Interviewer: The target is the pyocin activator protein PrtN from an unclassified Bradyrhizobium, possibly just one domain of it: MLTGDCMTMLDLRQHYSSGGKPASRSFIYALEAQGELPPSVLLGGKRVWSRHAVLERDAARFRKAEERAVSSGKAA

The starting binder is a nanobody, numbered sequentially rather than by an antibody scheme: EVQLVESGGGLVQAGGSLRLFCAASGFTISNKWMAWLRQAPGKRREWVALIMGDDFTDYADSVKDRFTISRDNAKNTVSLQMNSLKPEDTAIYFCARLGLSGVDLWGQGTQVTVSS

The two are predicted to dock like this:
């Protein structure tokens, strides 16, 4: 497994940063509980996520959010 | 201050090609989800293409293999190369920046008209 294709918890928190601050661990766990993150794997005992899979889940979430905004009227 | 400006739209014959550009100002695009959407007359707005980072892209099935989204971080622009255009591609094309839960910045749009 190529390490450049993986994200740690710290990488995920930075990836979902808002207002210049990393996302909380609670936010990441909430995404995981909602199925918005791919399954993690252990690499040398450390929990990591596939970067490509994370991005695929982000893209799917964006598409669903836009579809809902259009269906309920005007996008805001 | 913060805005997206599309350009490159116009009239083109079916089978032709067109390249759209989106210039971002007030923020850098290098670490942002960017997208193109389109809205045809009388139809709902739909996703066309998404891009994040240097090489992650995704496309609507209706444009896959015909359209290519790309970014130029040095010029702070996003582009959409549209090949093999069909009359069904006629629409206003919008550049967008995506936030955590949807579009958080819209361009004003550029018209693309494909004649048969």
């Amino acid at each position: 497994m190529l390490t450049g294709d993986c994200m740690t918890m710290l990488d995920l928190r930075q990836h979902y940063s808002s207002g210049g601050k990393p996302a909380s661990r609670s936010f990441i766990y909430a995404l995981e509980a909602q199925g918005e993150l791919p399954p993690s794997v252990l690499l040398g005992g450390k929990r990591v996520w596939s970067r490509h899979a994370v991005l695929e889940r982000d893209a799917a979430r964006f598409r669903k959010a836009e579809e809902r905004a259009v269906s309920s009227g005007k996008a805001a | 201050e913060v805005q997206l400006v599309e350009s490159g739209g116009g009239l083109v014959q079916a089978g032709g090609s067109l390249r759209l550009f989106c210039a971002a100002s007030g923020f850098t695009i290098s670490n942002k989800w960017m997208a193109w959407l389109r809205q045809a007359p009388g139809k709902r707005r739909e996703w066309v293409a998404l891009i994040m980072g240097d090489d992650f892209t995704d496309y609507a099935d209706s444009v896959k293999d015909r359209f290519t989204i790309s970014r130029d971080n040095a010029k702070n622009t996003v582009s959409l190369q549209m090949n093999s255009l069909k009359p069904e591609d006629t629409a206003i094309y919008f550049c967008a920046r995506l936030g955590l839960s949807g579009v958080d910045l819209w361009g004003q749009g550029t018209q693309v008209t494909v004649s048969s």

What is the site like?

Designer: Mostly helical. The target offers hydrophobic side chains, including Y16, F27, L31, L55, A59 and F62, among polar and charged ones such as H15, R51, R61, R63 and E66. Every structure we discuss, and every gain, loss or lack of change, is computed rather than measured.

Interviewer: The first round is M52L/D54Y, in the binder's CDR2. What do the old residues touch, and what happens?

Designer: Their contacts are unknown, since the starting nanobody cannot be placed reliably. The variant is predicted to bind more tightly and becomes the running best. L52 rests against target L55, A59 and F62, and Y54 against target M7, R51 and L55. Both plausibly cover hydrophobic surface, but neither earns separate credit.

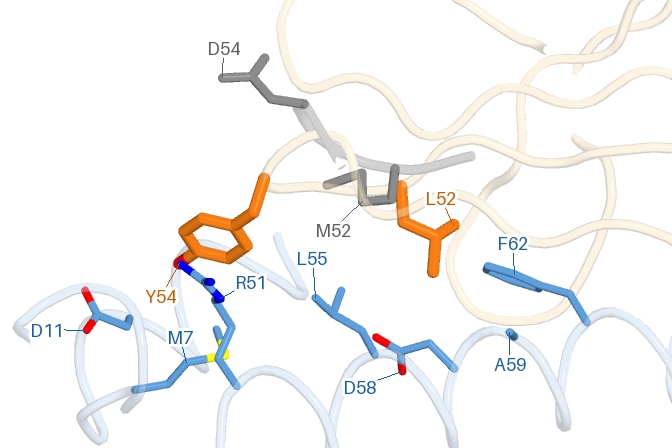
M52L/D54Y near target M7, R51, L55, A59 and F62, with old side chains gray, new ones orange and target residues blue. The close-ups each come from a single predicted structure, whose polar contacts are dashed; some don't hold up in repeat predictions, and the text doesn't count them.

Interviewer: In CDR3, L100 touches target Y16. What does L100I do?

Designer: Predicted binding is about the same, so leucine stays. Isoleucine reaches target Y16, F27 and R61, with a backbone hydrogen bond to R61, yet these extra contacts bring no clear benefit.

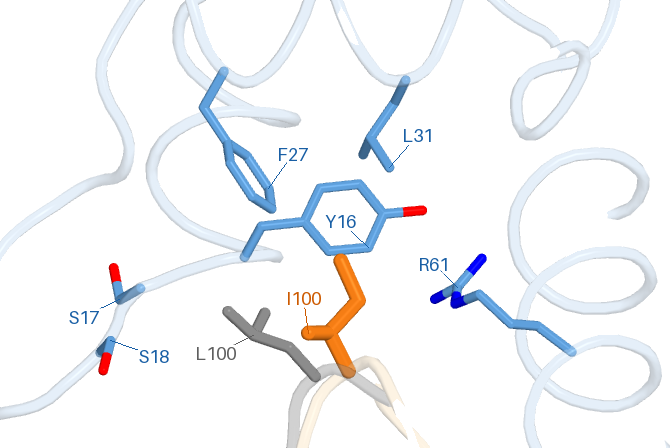
L100I beside target Y16, F27, L31 and R61.

Interviewer: And G53P, where the CDR2 glycine only grazes target L55?

Designer: Tighter binding is predicted, and the mutation is kept. Proline lies against target H15. Its ring also restricts the backbone, which may hold the loop in a useful shape.

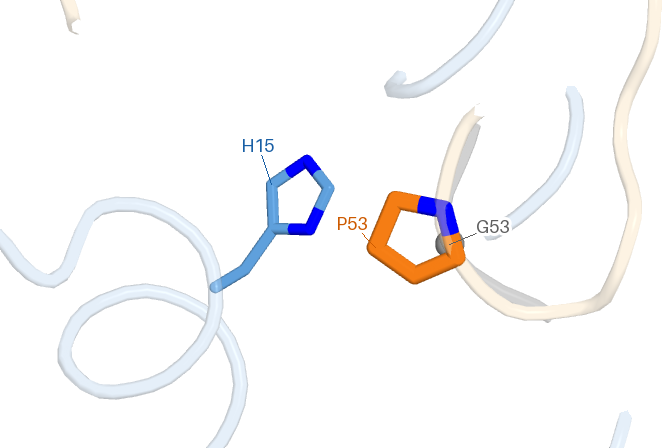
G53P beside target H15.

Interviewer: Next is F56L/D58L/V103F. F56 contacts target H52, L55 and E56, binder D58 forms a salt bridge with target R63, and V103 touches target F62.

Designer: This variant is predicted to bind much more weakly and is dropped. It has no reliable placement. Losing an aromatic ring, losing the charge pair or crowding target F62 could each contribute.

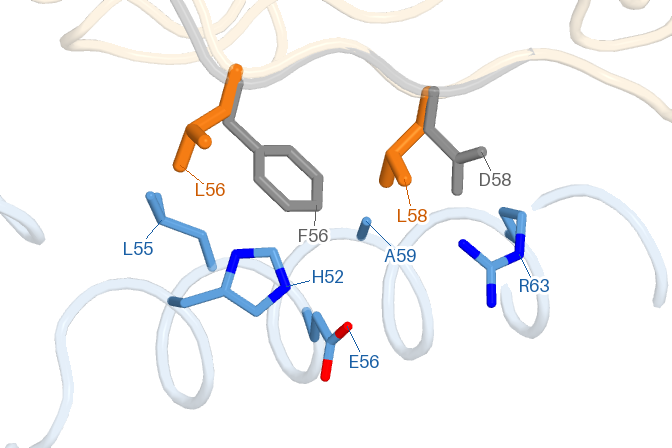
F56L/D58L laid onto the earlier pose, with target H52, L55, E56 and R63.

Interviewer: What about W33L/Y54W? W33, in CDR1, meets target H15, Y16 and D58, while Y54 now meets target R51 and L55.

Designer: Predicted binding is far weaker, so both old residues stay. The new contacts are uncertain. Leucine may leave a gap, or tryptophan may be too bulky at 54.

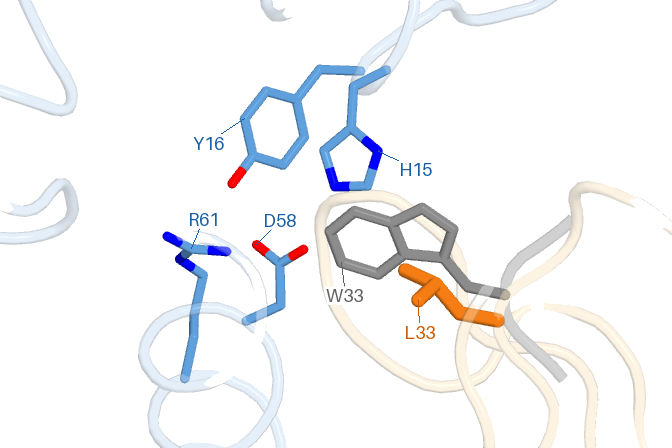
W33L with target H15, Y16, D58 and R61.

Interviewer: L100 currently lies against target Y16 and F27. How does L100R fare?

Designer: It is predicted to bind more weakly and is set aside. No dependable arrangement emerges, but a charged side chain may suit this aromatic patch poorly, especially with target R61 nearby.

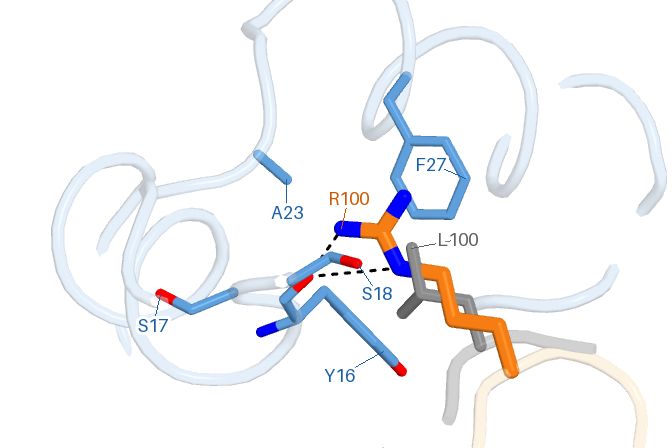
L100R with target Y16, S17, S18 and F27.

Interviewer: Then L52F/Y54R, replacing the leucine on target L55 and A59 and the tyrosine on target R51 and L55?

Designer: The prediction is much weaker binding, and the running best stands. With the pose unresolved, I can only suggest that phenylalanine crowds the helix or that arginine is repelled by target R51.

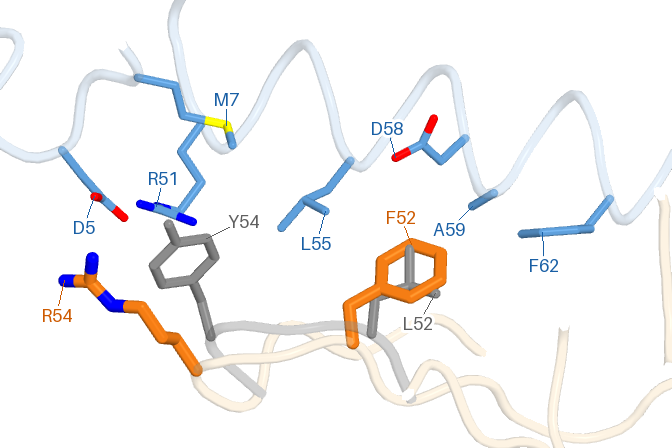
L52F/Y54R with target M7, R51, L55, A59 and F62.

Interviewer: What does F56I do alone, at the contact with target H52, L55 and E56?

Designer: The nanobody is predicted to bind far more weakly, so F56 stays. This one change leaves it without a clear placement. Being hydrophobic seems insufficient here; the flat ring's reach probably matters.

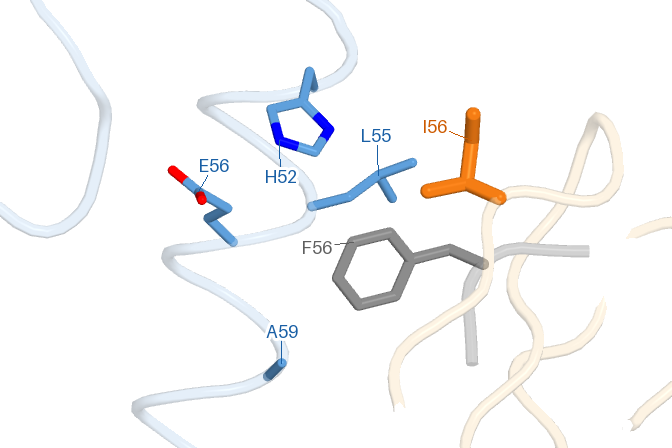
F56I with target H52, L55, E56 and A59.

Interviewer: F56H/D58E changes that same ring, along with the binder's salt bridge partner for target R63.

Designer: Much weaker binding is expected, and the pair is discarded. Its contacts cannot be assigned. A ring and a negative charge remain, but histidine is smaller and more polar, and glutamate is longer, so either might spoil the fit.

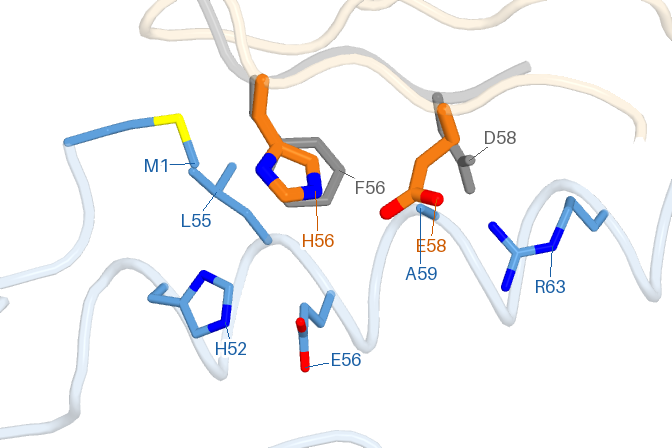
F56H/D58E with target H52, L55, E56 and R63.

Interviewer: And W33Y/P53Y/Y54T? W33 touches target H15, Y16 and D58, P53 touches target H15, and Y54 touches target R51 and L55.

Designer: Together they are predicted to weaken binding greatly, and none is kept. The model settles on no trustworthy complex. Reshaping adjoining contacts probably disrupts their fit, though no single mutation can be blamed.

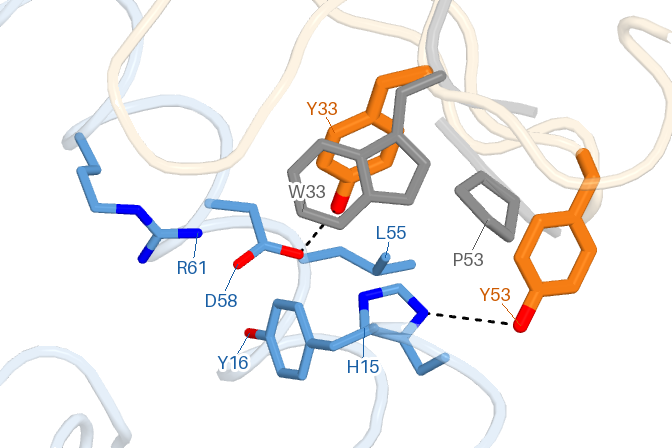
W33Y/P53Y with target H15, Y16, L55 and D58.

Interviewer: How about L52W, where leucine sits against target L55 and A59?

Designer: It is predicted to bind much more weakly, so leucine remains. The placement becomes uncertain. I infer that there is too little room against this helix for tryptophan, which would also fit the round containing L52F.

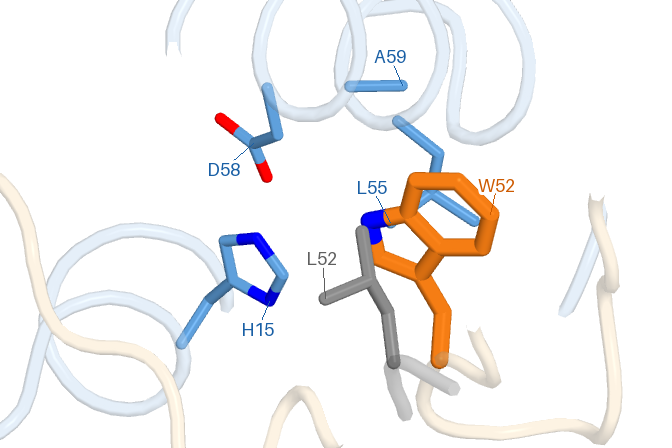
L52W with target H15, L55, D58 and A59.

Interviewer: Next comes D58S/L98W/L100I. Binder D58 pairs with target R63, L98 contacts target F62, and L100 contacts target Y16 and F27.

Designer: Computed binding falls steeply, and the variant is dropped. There is no dependable pose to inspect. Since L100I was neutral earlier, suspicion falls on the lost charge or the bulky tryptophan.

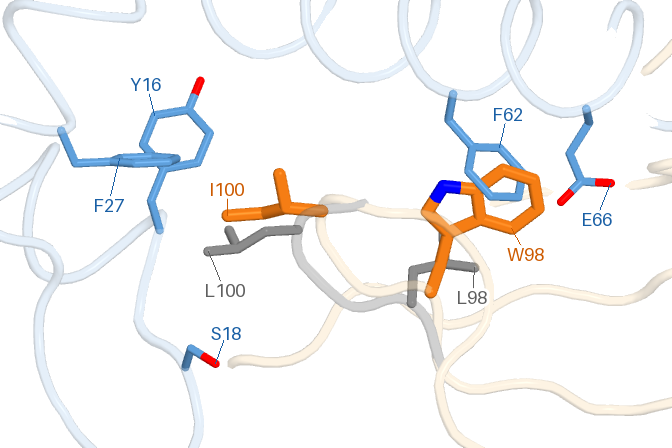
L98W/L100I laid onto the earlier pose, with target Y16, F27, F62 and E66.

Interviewer: G102, in CDR3, just brushes target F62. What happens with G102P?

Designer: Predicted binding is essentially unchanged, and glycine stays. Proline makes no lasting contact with the target, suggesting this position contributes little directly.

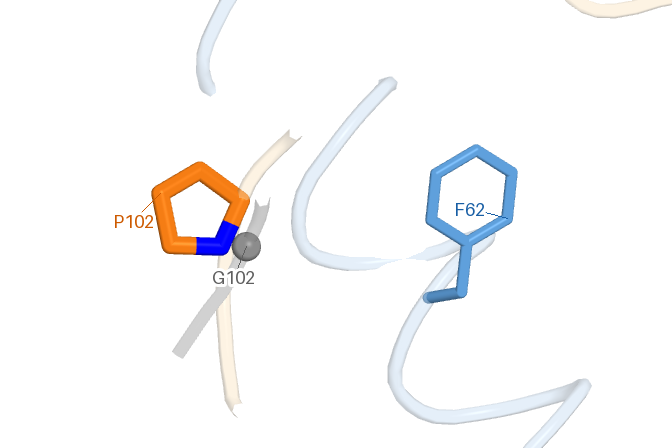
G102P with target F62.

Interviewer: Its neighbor V103 rests on target F62. What about V103I?

Designer: That is predicted to bind more tightly and becomes the running best. Isoleucine has the same partner, so the contacts alone don't explain it. Its extra carbon may fill space beside the ring.

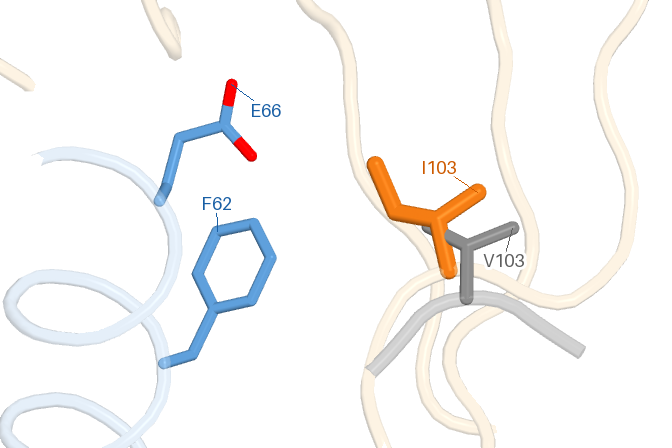
V103I with target F62 and E66.

Interviewer: And Y54V, at the contact with target R51 and L55?

Designer: Far weaker binding is predicted, so tyrosine is retained. The variant cannot be positioned with confidence. Valine is probably too short to cover the surface that the tyrosine ring spans.

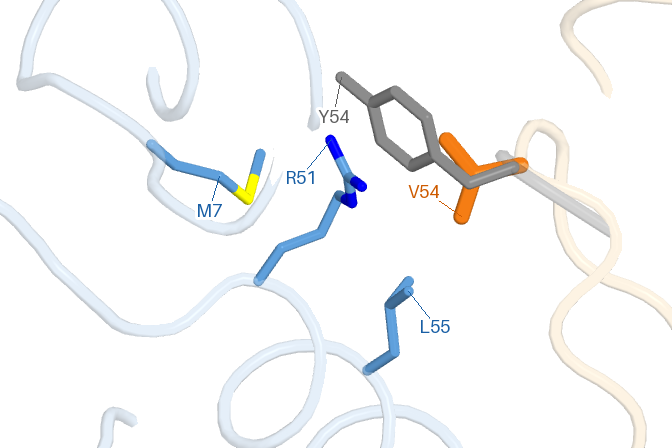
Y54V laid onto the earlier pose, with target M7, R51 and L55.

Interviewer: Now Y54W/F56I/L100V. Y54 meets target R51 and L55, F56 meets target H52, L55 and E56, and L100 meets target Y16.

Designer: This is predicted to bind much more weakly and is rejected. Its interface is unresolved. F56I could account for the loss, given its earlier effect alone, so we learn little about the other two.

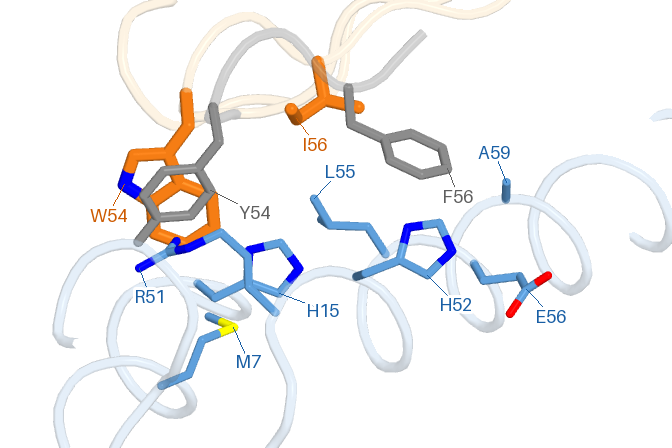
Y54W/F56I with target R51, H52, L55 and E56.

Interviewer: What of S30R/G99D/L100I? Neither S30 in CDR1 nor G99 in CDR3 touches the target consistently, and L100 lies on target Y16.

Designer: The variant is predicted to bind much more tightly, and all three carry forward. I100 contacts target Y16, F27, L31 and R61, D99 grazes target S18, and R30 has no steady partner. In the framework, W47 gains contact with target E66 while L37 loses it, and R45 leaves target A75. Broader hydrophobic packing may help, but L100I alone was neutral in an earlier design, so the contacts don't identify the cause.

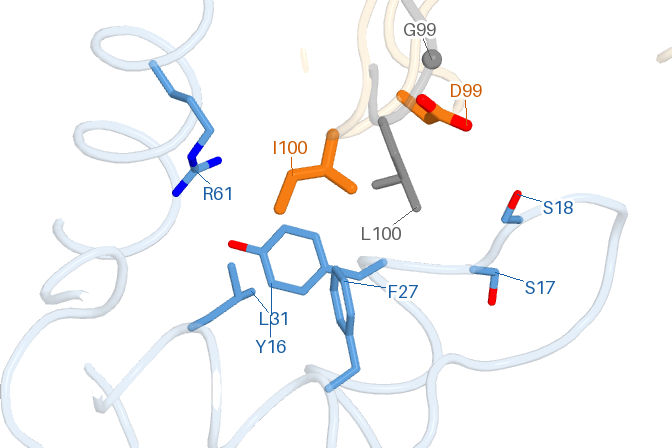
G99D/L100I with target Y16, S18, F27, L31 and R61.

Interviewer: And L98F, where leucine touches target F62?

Designer: Predicted binding tightens, and the mutation is kept. F98 still meets target F62, binder A35 now joins it there, and F56 gains target A59. Packing between the two aromatic rings may seat the nanobody more snugly.

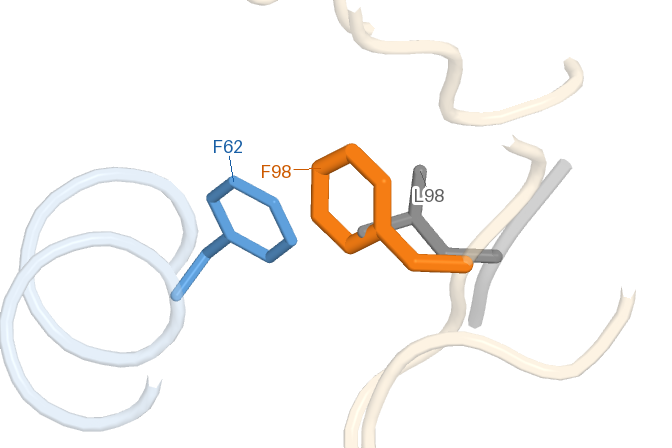
L98F with target F62.

Interviewer: Which design is best overall?

Designer: The one carrying S30R/M52L/G53P/D54Y/L98F/G99D/L100I/V103I. It has a confidently modelled interface and is predicted to bind far more tightly than the start: EVQLVESGGGLVQAGGSLRLFCAASGFTIRNKWMAWLRQAPGKRREWVALILPYDFTDYADSVKDRFTISRDNAKNTVSLQMNSLKPEDTAIYFCARFDISGIDLWGQGTQVTVSS

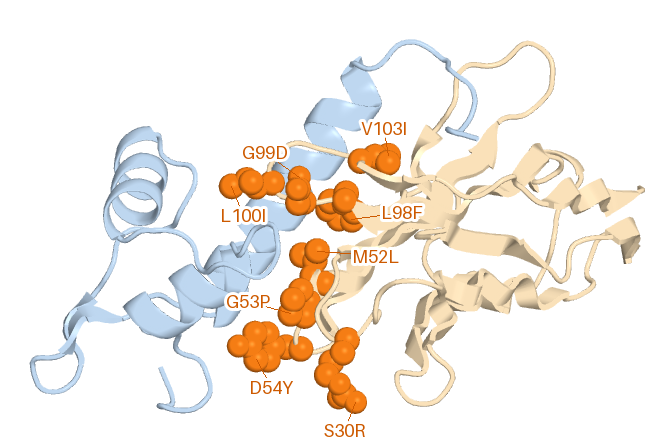
The final complex, with the target pale blue, the binder pale orange and side chains that differ from the start as orange spheres.

Interviewer: So what does this target want from a binder?

Designer: The predictions favor closely fitted hydrophobic side chains. Along the target helix from R51 to A59, that means leucine at binder position 52, tyrosine at 54 and phenylalanine at 56. Around target F62, they favor phenylalanine at 98 and isoleucine at 103, supported by binder A35, W47 and L50. Proline at 53 and tryptophan at 33 cover target H15, while a branched hydrophobic residue at 100 suits target Y16 and F27. Salt bridges complete the modelled interface, from binder D58 to target R63 and from binder R45 to target E66.

The predictions argue against tryptophan at 52, trading the rings at 54 or 56 for smaller branched side chains, and arginine at 100. They also favor keeping binder W33 and D58, though less certainly, because those only change alongside other mutations.